The binder, a nanobody, covers a surface of a Rhizobium toxin formed by the N-terminal strand and adjoining helices. The strand offers backbone for pairing with CDR3, arginines lie in and just beyond it, and a helical face mixes glutamates with hydrophobic side chains.

Target sequence: MSYRLTRRAADNIREIYRRGTEIFGEAQAEAYHLHLEYVFELIADNPQISPERTEITPPARVHPAGSHLVIYRLKDNGDVIIIAVPNARADWQDNFG

Starting nanobody sequence: QVQLQESGGGLVQPGGSLRLSCAASGSIPKNGIMGWYRQTPGNQRELVATINYNGFTYYADSLKGRFTISRENAENTVYLQMNSLKPEDTAIYYCKYMVKINAYRRESYWGQGTQVTVSS

This is the structural model for those sequences.
């Protein structure tokens, strides 16, 4: 079972960790990172857990993870691509149009 | 390939304890994330706990400190200490090993599962 990250998603995850370490310390940042990895794996195991949102361009699926969202899509072969991990309160949709 | 061998499951009375172990072997990076999941019939596998190579942990909220995950890096082995067991903890418990192949690829491997039954 596998999934892939885009460069945007990988950068998002790294920045979440960096800021989390600065604000909350290493233990909290590591725990939150483990939570994100769990959500990615949950998506990879159940790719249709969240519906496709056609108001996003291009269409993508959106699943919550803590204070963030996991933006992902399914390839035709069933593989999961994690596109971005934006803050849930940010104007993340502006980056998809 | 990664091979995962779970052990320690069984039948236990409510309030009892069990210790699960899972040894990972094969050609694998040592720094993978290890974890325990559980599954009841007709339901998705649910997270119990994960632990990284440096010993940082994440637990599912519902466990309220009854379960403790730990690992022995020299043996690539993860443990789950389960205390104060309740009938609702009855499930198949699965070990997981997640490997970061590179900056963009993640691959996970699962054990075969070990049955835990909490019943009087």
């Amino acid at each position: 079972m596998s999934y892939r990250l885009t460069r945007r998603a990988a950068d998002n995850i790294r920045e979440i960790y960096r800021r989390g370490t600065e604000i909350f310390g290493e233990a909290q940042a590591e725990a939150y990172h483990l939570h994100l990895e769990y959500v990615f794996e949950l998506i990879a195991d159940n790719p249709q857990i969240s519906p496709e949102r056609t108001e996003i361009t291009p269409p993508a699926r959106v699943h919550p993870a803590g204070s963030h969202l996991v933006i992902y899509r399914l390839k035709d072969n069933g593989d999961v691509i994690i596109i971005a991990v934006p803050n849930a309160r940010a104007d993340w949709q502006d980056n998809f149009g | 390939q990664v091979q995962l061998q779970e052990s320690g499951g069984g039948l236990v009375q409510p309030g009892g304890s069990l210790r699960l172990s899972c040894a990972a072997s094969g050609s694998i990076p040592k720094n993978g994330i290890m974890g325990w999941y559980r599954q009841t019939p007709g339901n998705q596998r649910e997270l119990v706990a994960t632990i990284n190579y440096n010993g940082f942990t994440y637990y599912a909220d519902s466990l309220k400190g009854r379960f403790t995950i730990s690992r022995e890096n020299a043996e690539n082995t993860v443990y789950l200490q389960m205390n104060s067991l309740k009938p609702e903890d009855t499930a198949i418990y699965y070990c997981k090993y997640m490997v970061k192949i590179n900056a963009y690829r993640r691959e996970s491997y699962w054990g075969q599962g070990t049955q835990v039954t909490v019943s009087s």

All structures and outcomes described here are model predictions, untested by experiment. Nanobody numbering is sequential along the chain. Each mutant is made from, and compared with, the reference: the best design so far, initially the starting nanobody.

Under I33V/Y104Q/R106W, predicted affinity for the target falls sharply. In the reference, Ile33 rests on the target's Leu34 and Glu37, while Tyr104 and Arg106 pair with the strand backbone and Arg106 forms a salt bridge with target Glu37. The mutant has no reliable pose, so the responsible substitution is unclear.

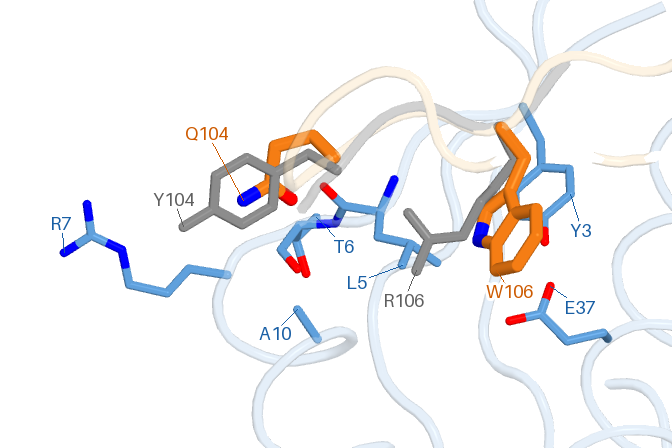
R106W and Y104Q overlaid on the reference pose near target Tyr3, Leu5 and Glu37, with old side chains gray, new ones orange and target residues blue. Only one of the repeated predictions is pictured each time, with dashes for its possible hydrogen bonds; some don't hold up in repeat predictions, and the text doesn't count them.

If the binder is edited by Y104F/R106F, it is expected to bind much less strongly. Again the complex cannot be placed with confidence. Phenylalanine keeps the ring at 104 but removes the charge at 106, which suggests that the latter substitution is the costlier.

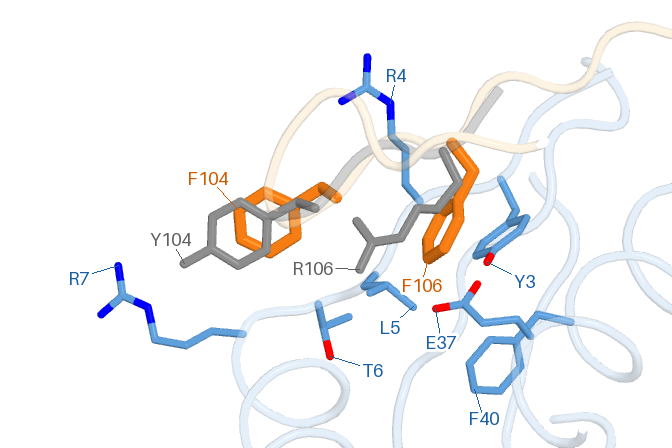
R106F and Y104F overlaid on the reference pose near target Tyr3, Leu5 and Glu37.

The N52Q/F56S mutant's modelled binding falls far short of the reference. Asn52 normally hydrogen-bonds to target Glu30, and Phe56 lies across target Glu26, Ala27 and Glu30. No dependable pose emerges, possibly because serine cannot cover that patch or glutamine is too long for the hydrogen bond.

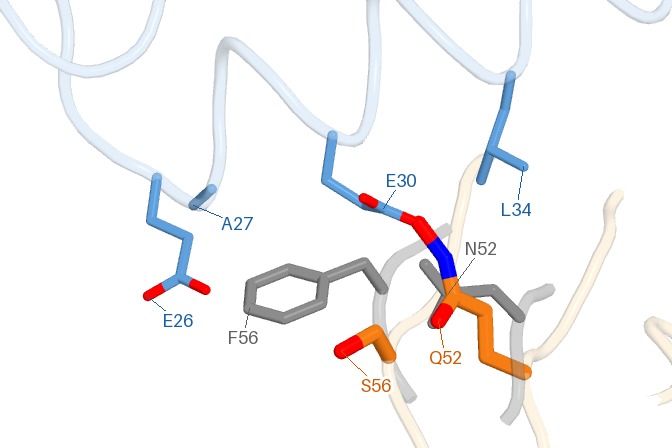
F56S and N52Q beside target Glu26, Ala27 and Glu30.

With F56I/Y58S/R106K, predicted binding is greatly diminished. Lysine retains the charge at 106, but CDR2 loses the rings of Phe56 and of Tyr58, which covers target Leu34 and His35. The pose is too uncertain to separate these effects.

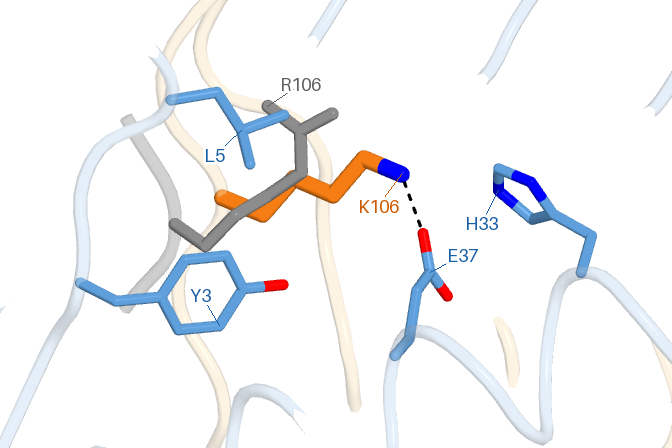
R106K near target Tyr3 and Glu37.

Under N31D/F56Y/A103E, computed affinity goes up, and this mutant becomes the reference. Ala103 only grazes the target, whereas Glu103 forms a salt bridge with its Arg14. Tyr56 keeps the phenylalanine's packing, and position 31 has no stable contact either way. The new charge pair is a plausible contributor, although it is not tested alone.

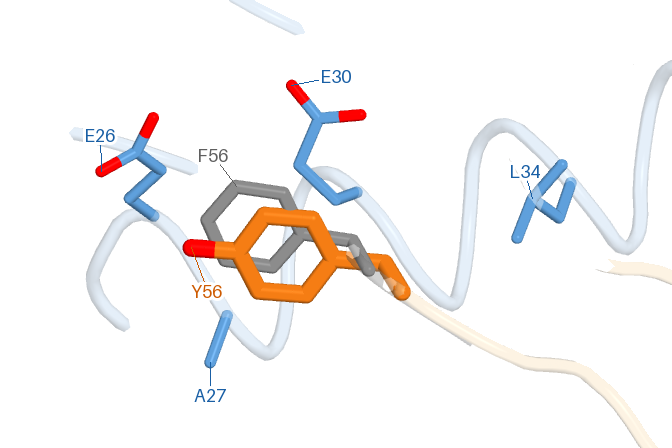
F56Y beside target Glu26, Ala27 and Glu30.

Edited by Y56W/Y104P/E107F, the binder is predicted to bind far more weakly. The pose shifts, placing Trp56 on target His35 and Tyr38, and the framework loses its contacts with target Tyr38 and Asn46. Pro104, which has no backbone NH, loses the pairing with target Leu5 and may thereby loosen CDR3. Phe107 finds no lasting partner.

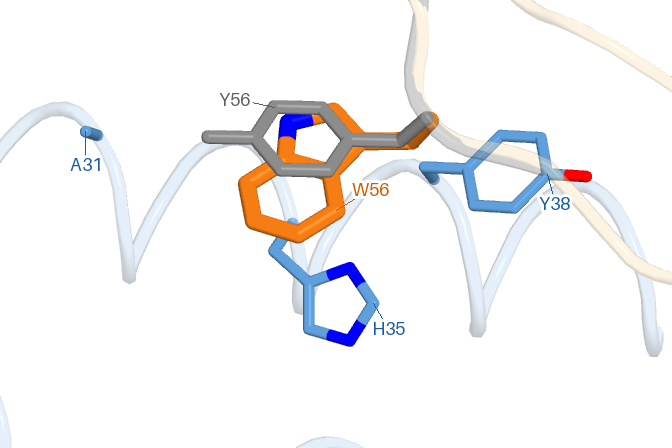
Y56W near target Ala31, His35 and Tyr38, with the old binder overlaid on the new pose.

The Y58V/R105I/R106T mutant substantially underperforms the reference in predicted binding. Val58 still meets target Leu34 and His35 but loses the tyrosine's hydrogen bond to His35, and Tyr56 slips off target Glu26. Ile105 replaces a like-charge approach to target Arg4 with packing, and Thr106 stays paired with target Tyr3. These modest changes do not fully explain so large a drop.

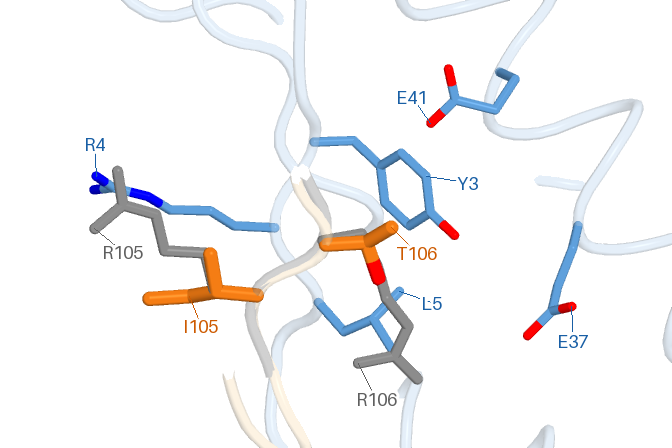
R106T and R105I beside target Tyr3, Arg4 and Glu37.

With T50R/Y58K, modelled binding is essentially preserved, and the reference stands. Thr50 only brushes target Leu34, whereas Arg50 lies against target Tyr38 and forms a salt bridge with Glu41. Lys58 keeps target Leu34 but gives up His35, so gain and loss may cancel.

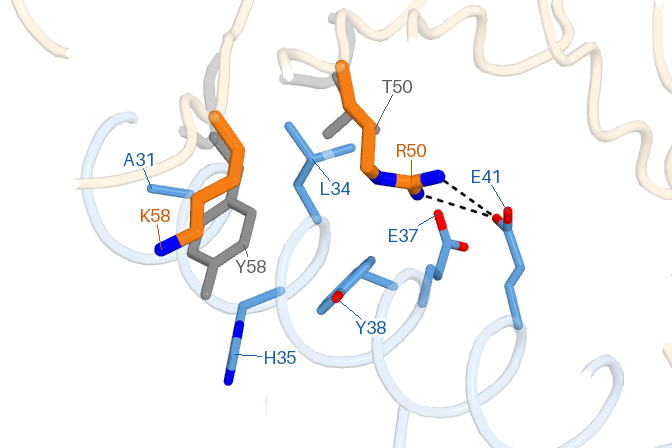
Y58K and T50R near target Leu34, His35, Tyr38 and Glu41.

Under Y56K/K96H, predicted affinity goes down. Lys56 leaves target Glu26 and Ala27 for Ala31 and Leu34, forming no salt bridge despite the nearby acids. His96 reduces the salt bridge with target Glu41 to a hydrogen bond. Framework Arg45 gains a charge pair with target Asp45 as Gln44 releases target Asn46, apparently without making up the difference.

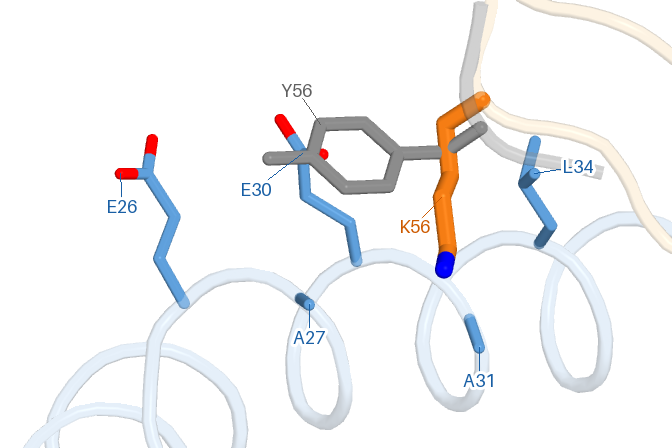
Y56K among target Glu26, Ala27, Glu30, Ala31 and Leu34.

If the binder carries E103D/Y104D/R106V, it is expected to bind less strongly. Asp103, probably too short, loses the salt bridge with target Arg14. Asp104 gains one with target Arg4 but forfeits the ring's packing, and Tyr58 loses its hydrogen bond to target His35. Both Asp104 and Val106 remain paired with the strand backbone.

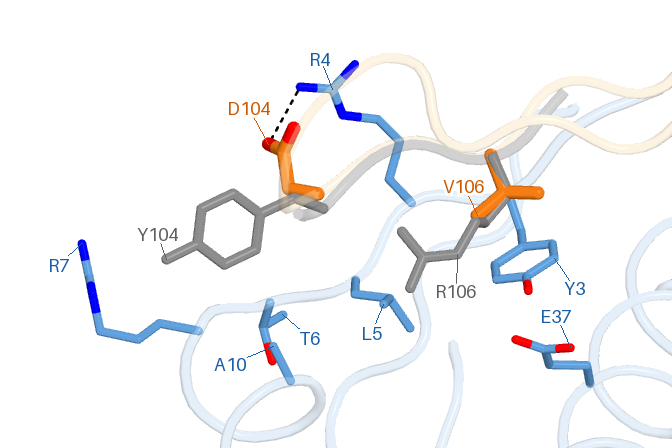
Y104D and R106V along target Tyr3, Arg4 and Leu5.

The I33L/Y104N mutant roughly matches the reference in computed binding and is not retained. Leu33 keeps target Glu37 but not Leu34. Asn104 gives up the tyrosine's packing from target Leu5 to Ala10, yet keeps the backbone pairing and adds a hydrogen bond to the Leu5 backbone. The ring therefore seems replaceable in this setting.

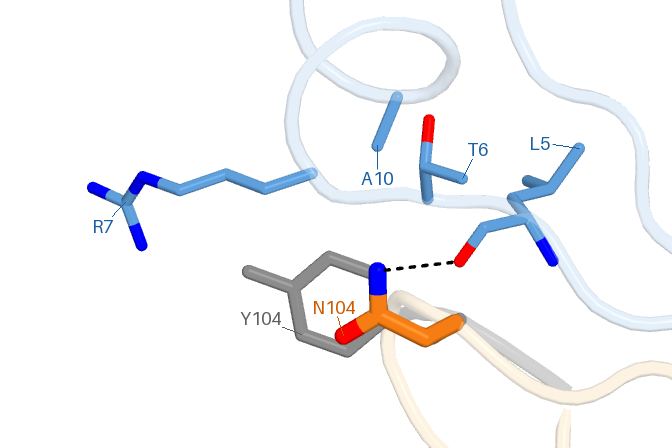
Y104N beside target Leu5, Thr6, Arg7 and Ala10.

With M98L/N102D, predicted binding is enhanced, and both substitutions are carried forward. Leu98 sits against target Glu41 as the methionine does, and position 102 has no persistent contact before or after. The contacts leave the gain unexplained, though added negative charge might suit the arginines around the target's strand.

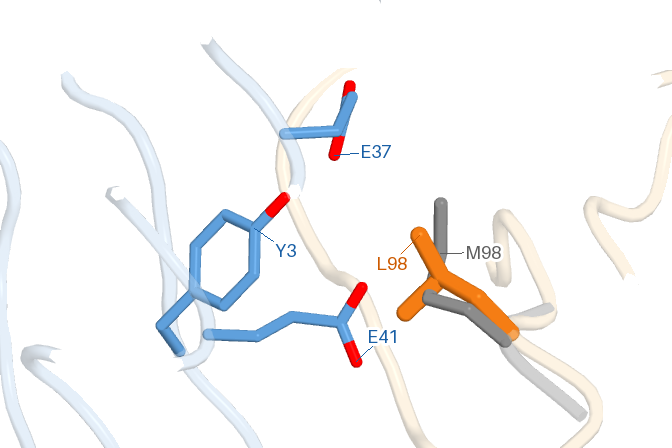
M98L near target Tyr3, Glu37 and Glu41.

Under Y56F/R105G, modelled affinity holds about steady, so the reference is unchanged. Phe56 keeps its packing but loses the hydrogen bond that Tyr56 now makes to target Glu26. Gly105 removes both packing and likely repulsion at target Arg4, which instead forms a salt bridge with the binder's Asp102. Neither the hydroxyl nor the arginine appears essential.

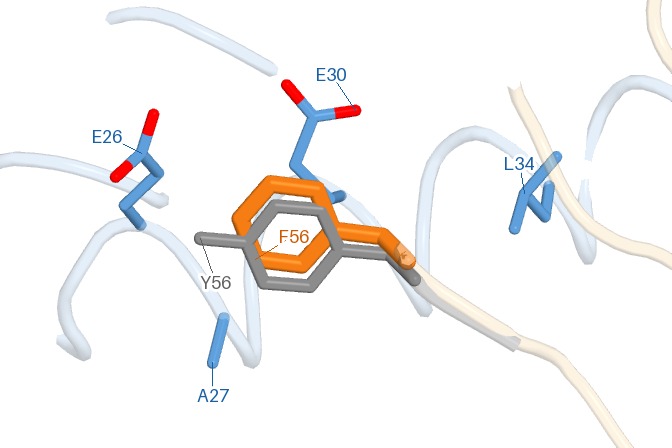
Y56F beside target Glu26, Ala27 and Glu30.

A binder edited by Y56G/K96Q/L98Y is predicted to bind much less strongly, and no credible pose is found. The substitutions remove the ring over target Ala27, neutralize the partner of target Glu41 and add bulk beside that glutamate. Any of these could contribute.

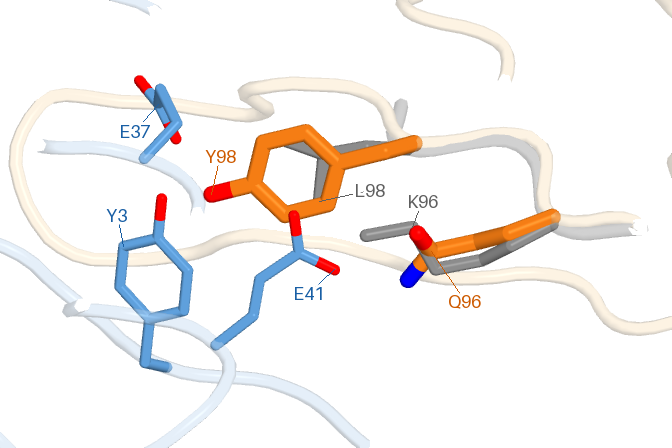
L98Y and K96Q overlaid on the reference pose near target Glu37 and Glu41.

The Y104F/R105N mutant's predicted binding parallels the reference, which is kept. Phe104 reproduces the tyrosine's contacts, Asn105 only skims target Tyr3 and Arg4, and Glu103 gains a salt bridge with target Arg7. This tolerance points to R106F as the likelier problem in the earlier Y104F/R106F mutant, though the backgrounds differ.

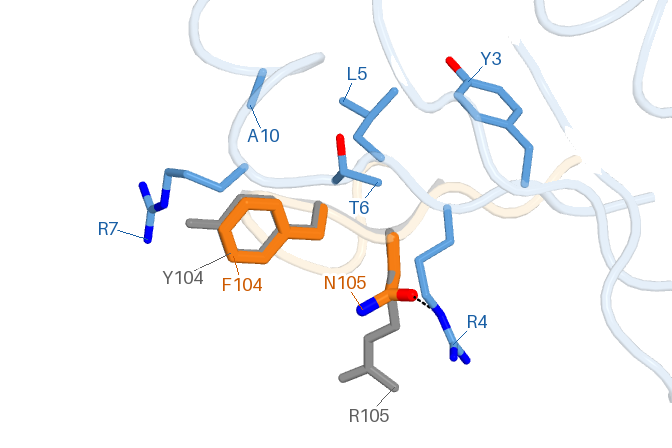
Y104F and R105N along target Tyr3, Arg4, Leu5 and Arg7.

With N54R/E107T, computed binding improves, and the mutant replaces the reference. Asn54 has no stable contact, whereas Arg54 forms salt bridges with target Glu26 and Glu30, a likely source of the gain. Thr107, like the glutamate, hardly meets target Met1 and Ser2, but Arg105 no longer holds its charge close to target Arg4, which may also help.

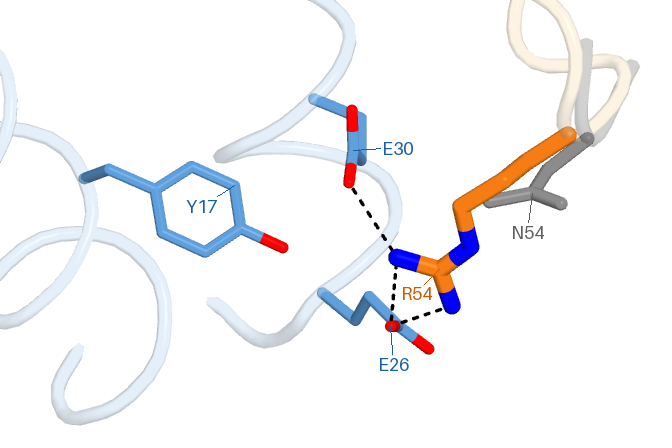
N54R near target Tyr17, Glu26 and Glu30.

The best design overall carries N31D/N54R/F56Y/M98L/N102D/A103E/E107T. Its predicted binding is far better than that of the starting nanobody, and its interface is modelled with moderate confidence.

Final nanobody sequence: QVQLQESGGGLVQPGGSLRLSCAASGSIPKDGIMGWYRQTPGNQRELVATINYRGYTYYADSLKGRFTISRENAENTVYLQMNSLKPEDTAIYYCKYLVKIDEYRRTSYWGQGTQVTVSS

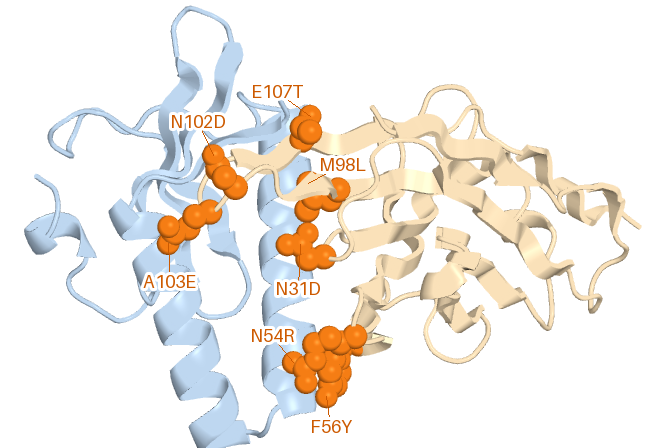
The final complex, with the target pale blue, the binder pale orange and side chains that differ from the start shown as orange spheres.

The predictions favor a binder that pairs CDR3 positions 104 and 106 with the backbone of target Leu5 and Tyr3 and matches the surrounding charges. That means glutamate at 103 for target Arg14, arginine at 54 for target Glu26 and Glu30, and lysine at 96 for target Glu41 and Asp45. On the helical face they favor tyrosine or phenylalanine at 56, with Asn52 and Tyr58 alongside and aliphatic side chains at 33 and 98. Position 104 accepts tyrosine, phenylalanine or asparagine, and 105 tolerates small neutral residues.

The changes to avoid are proline at 104, small, aliphatic, charged or oversized residues at 56, and replacement of Lys96 or Arg106. Every mutant with one of these has weaker predicted binding, even where the backbone pairing at 106 survives. Because the substitutions always come in groups, each position's role remains an inference.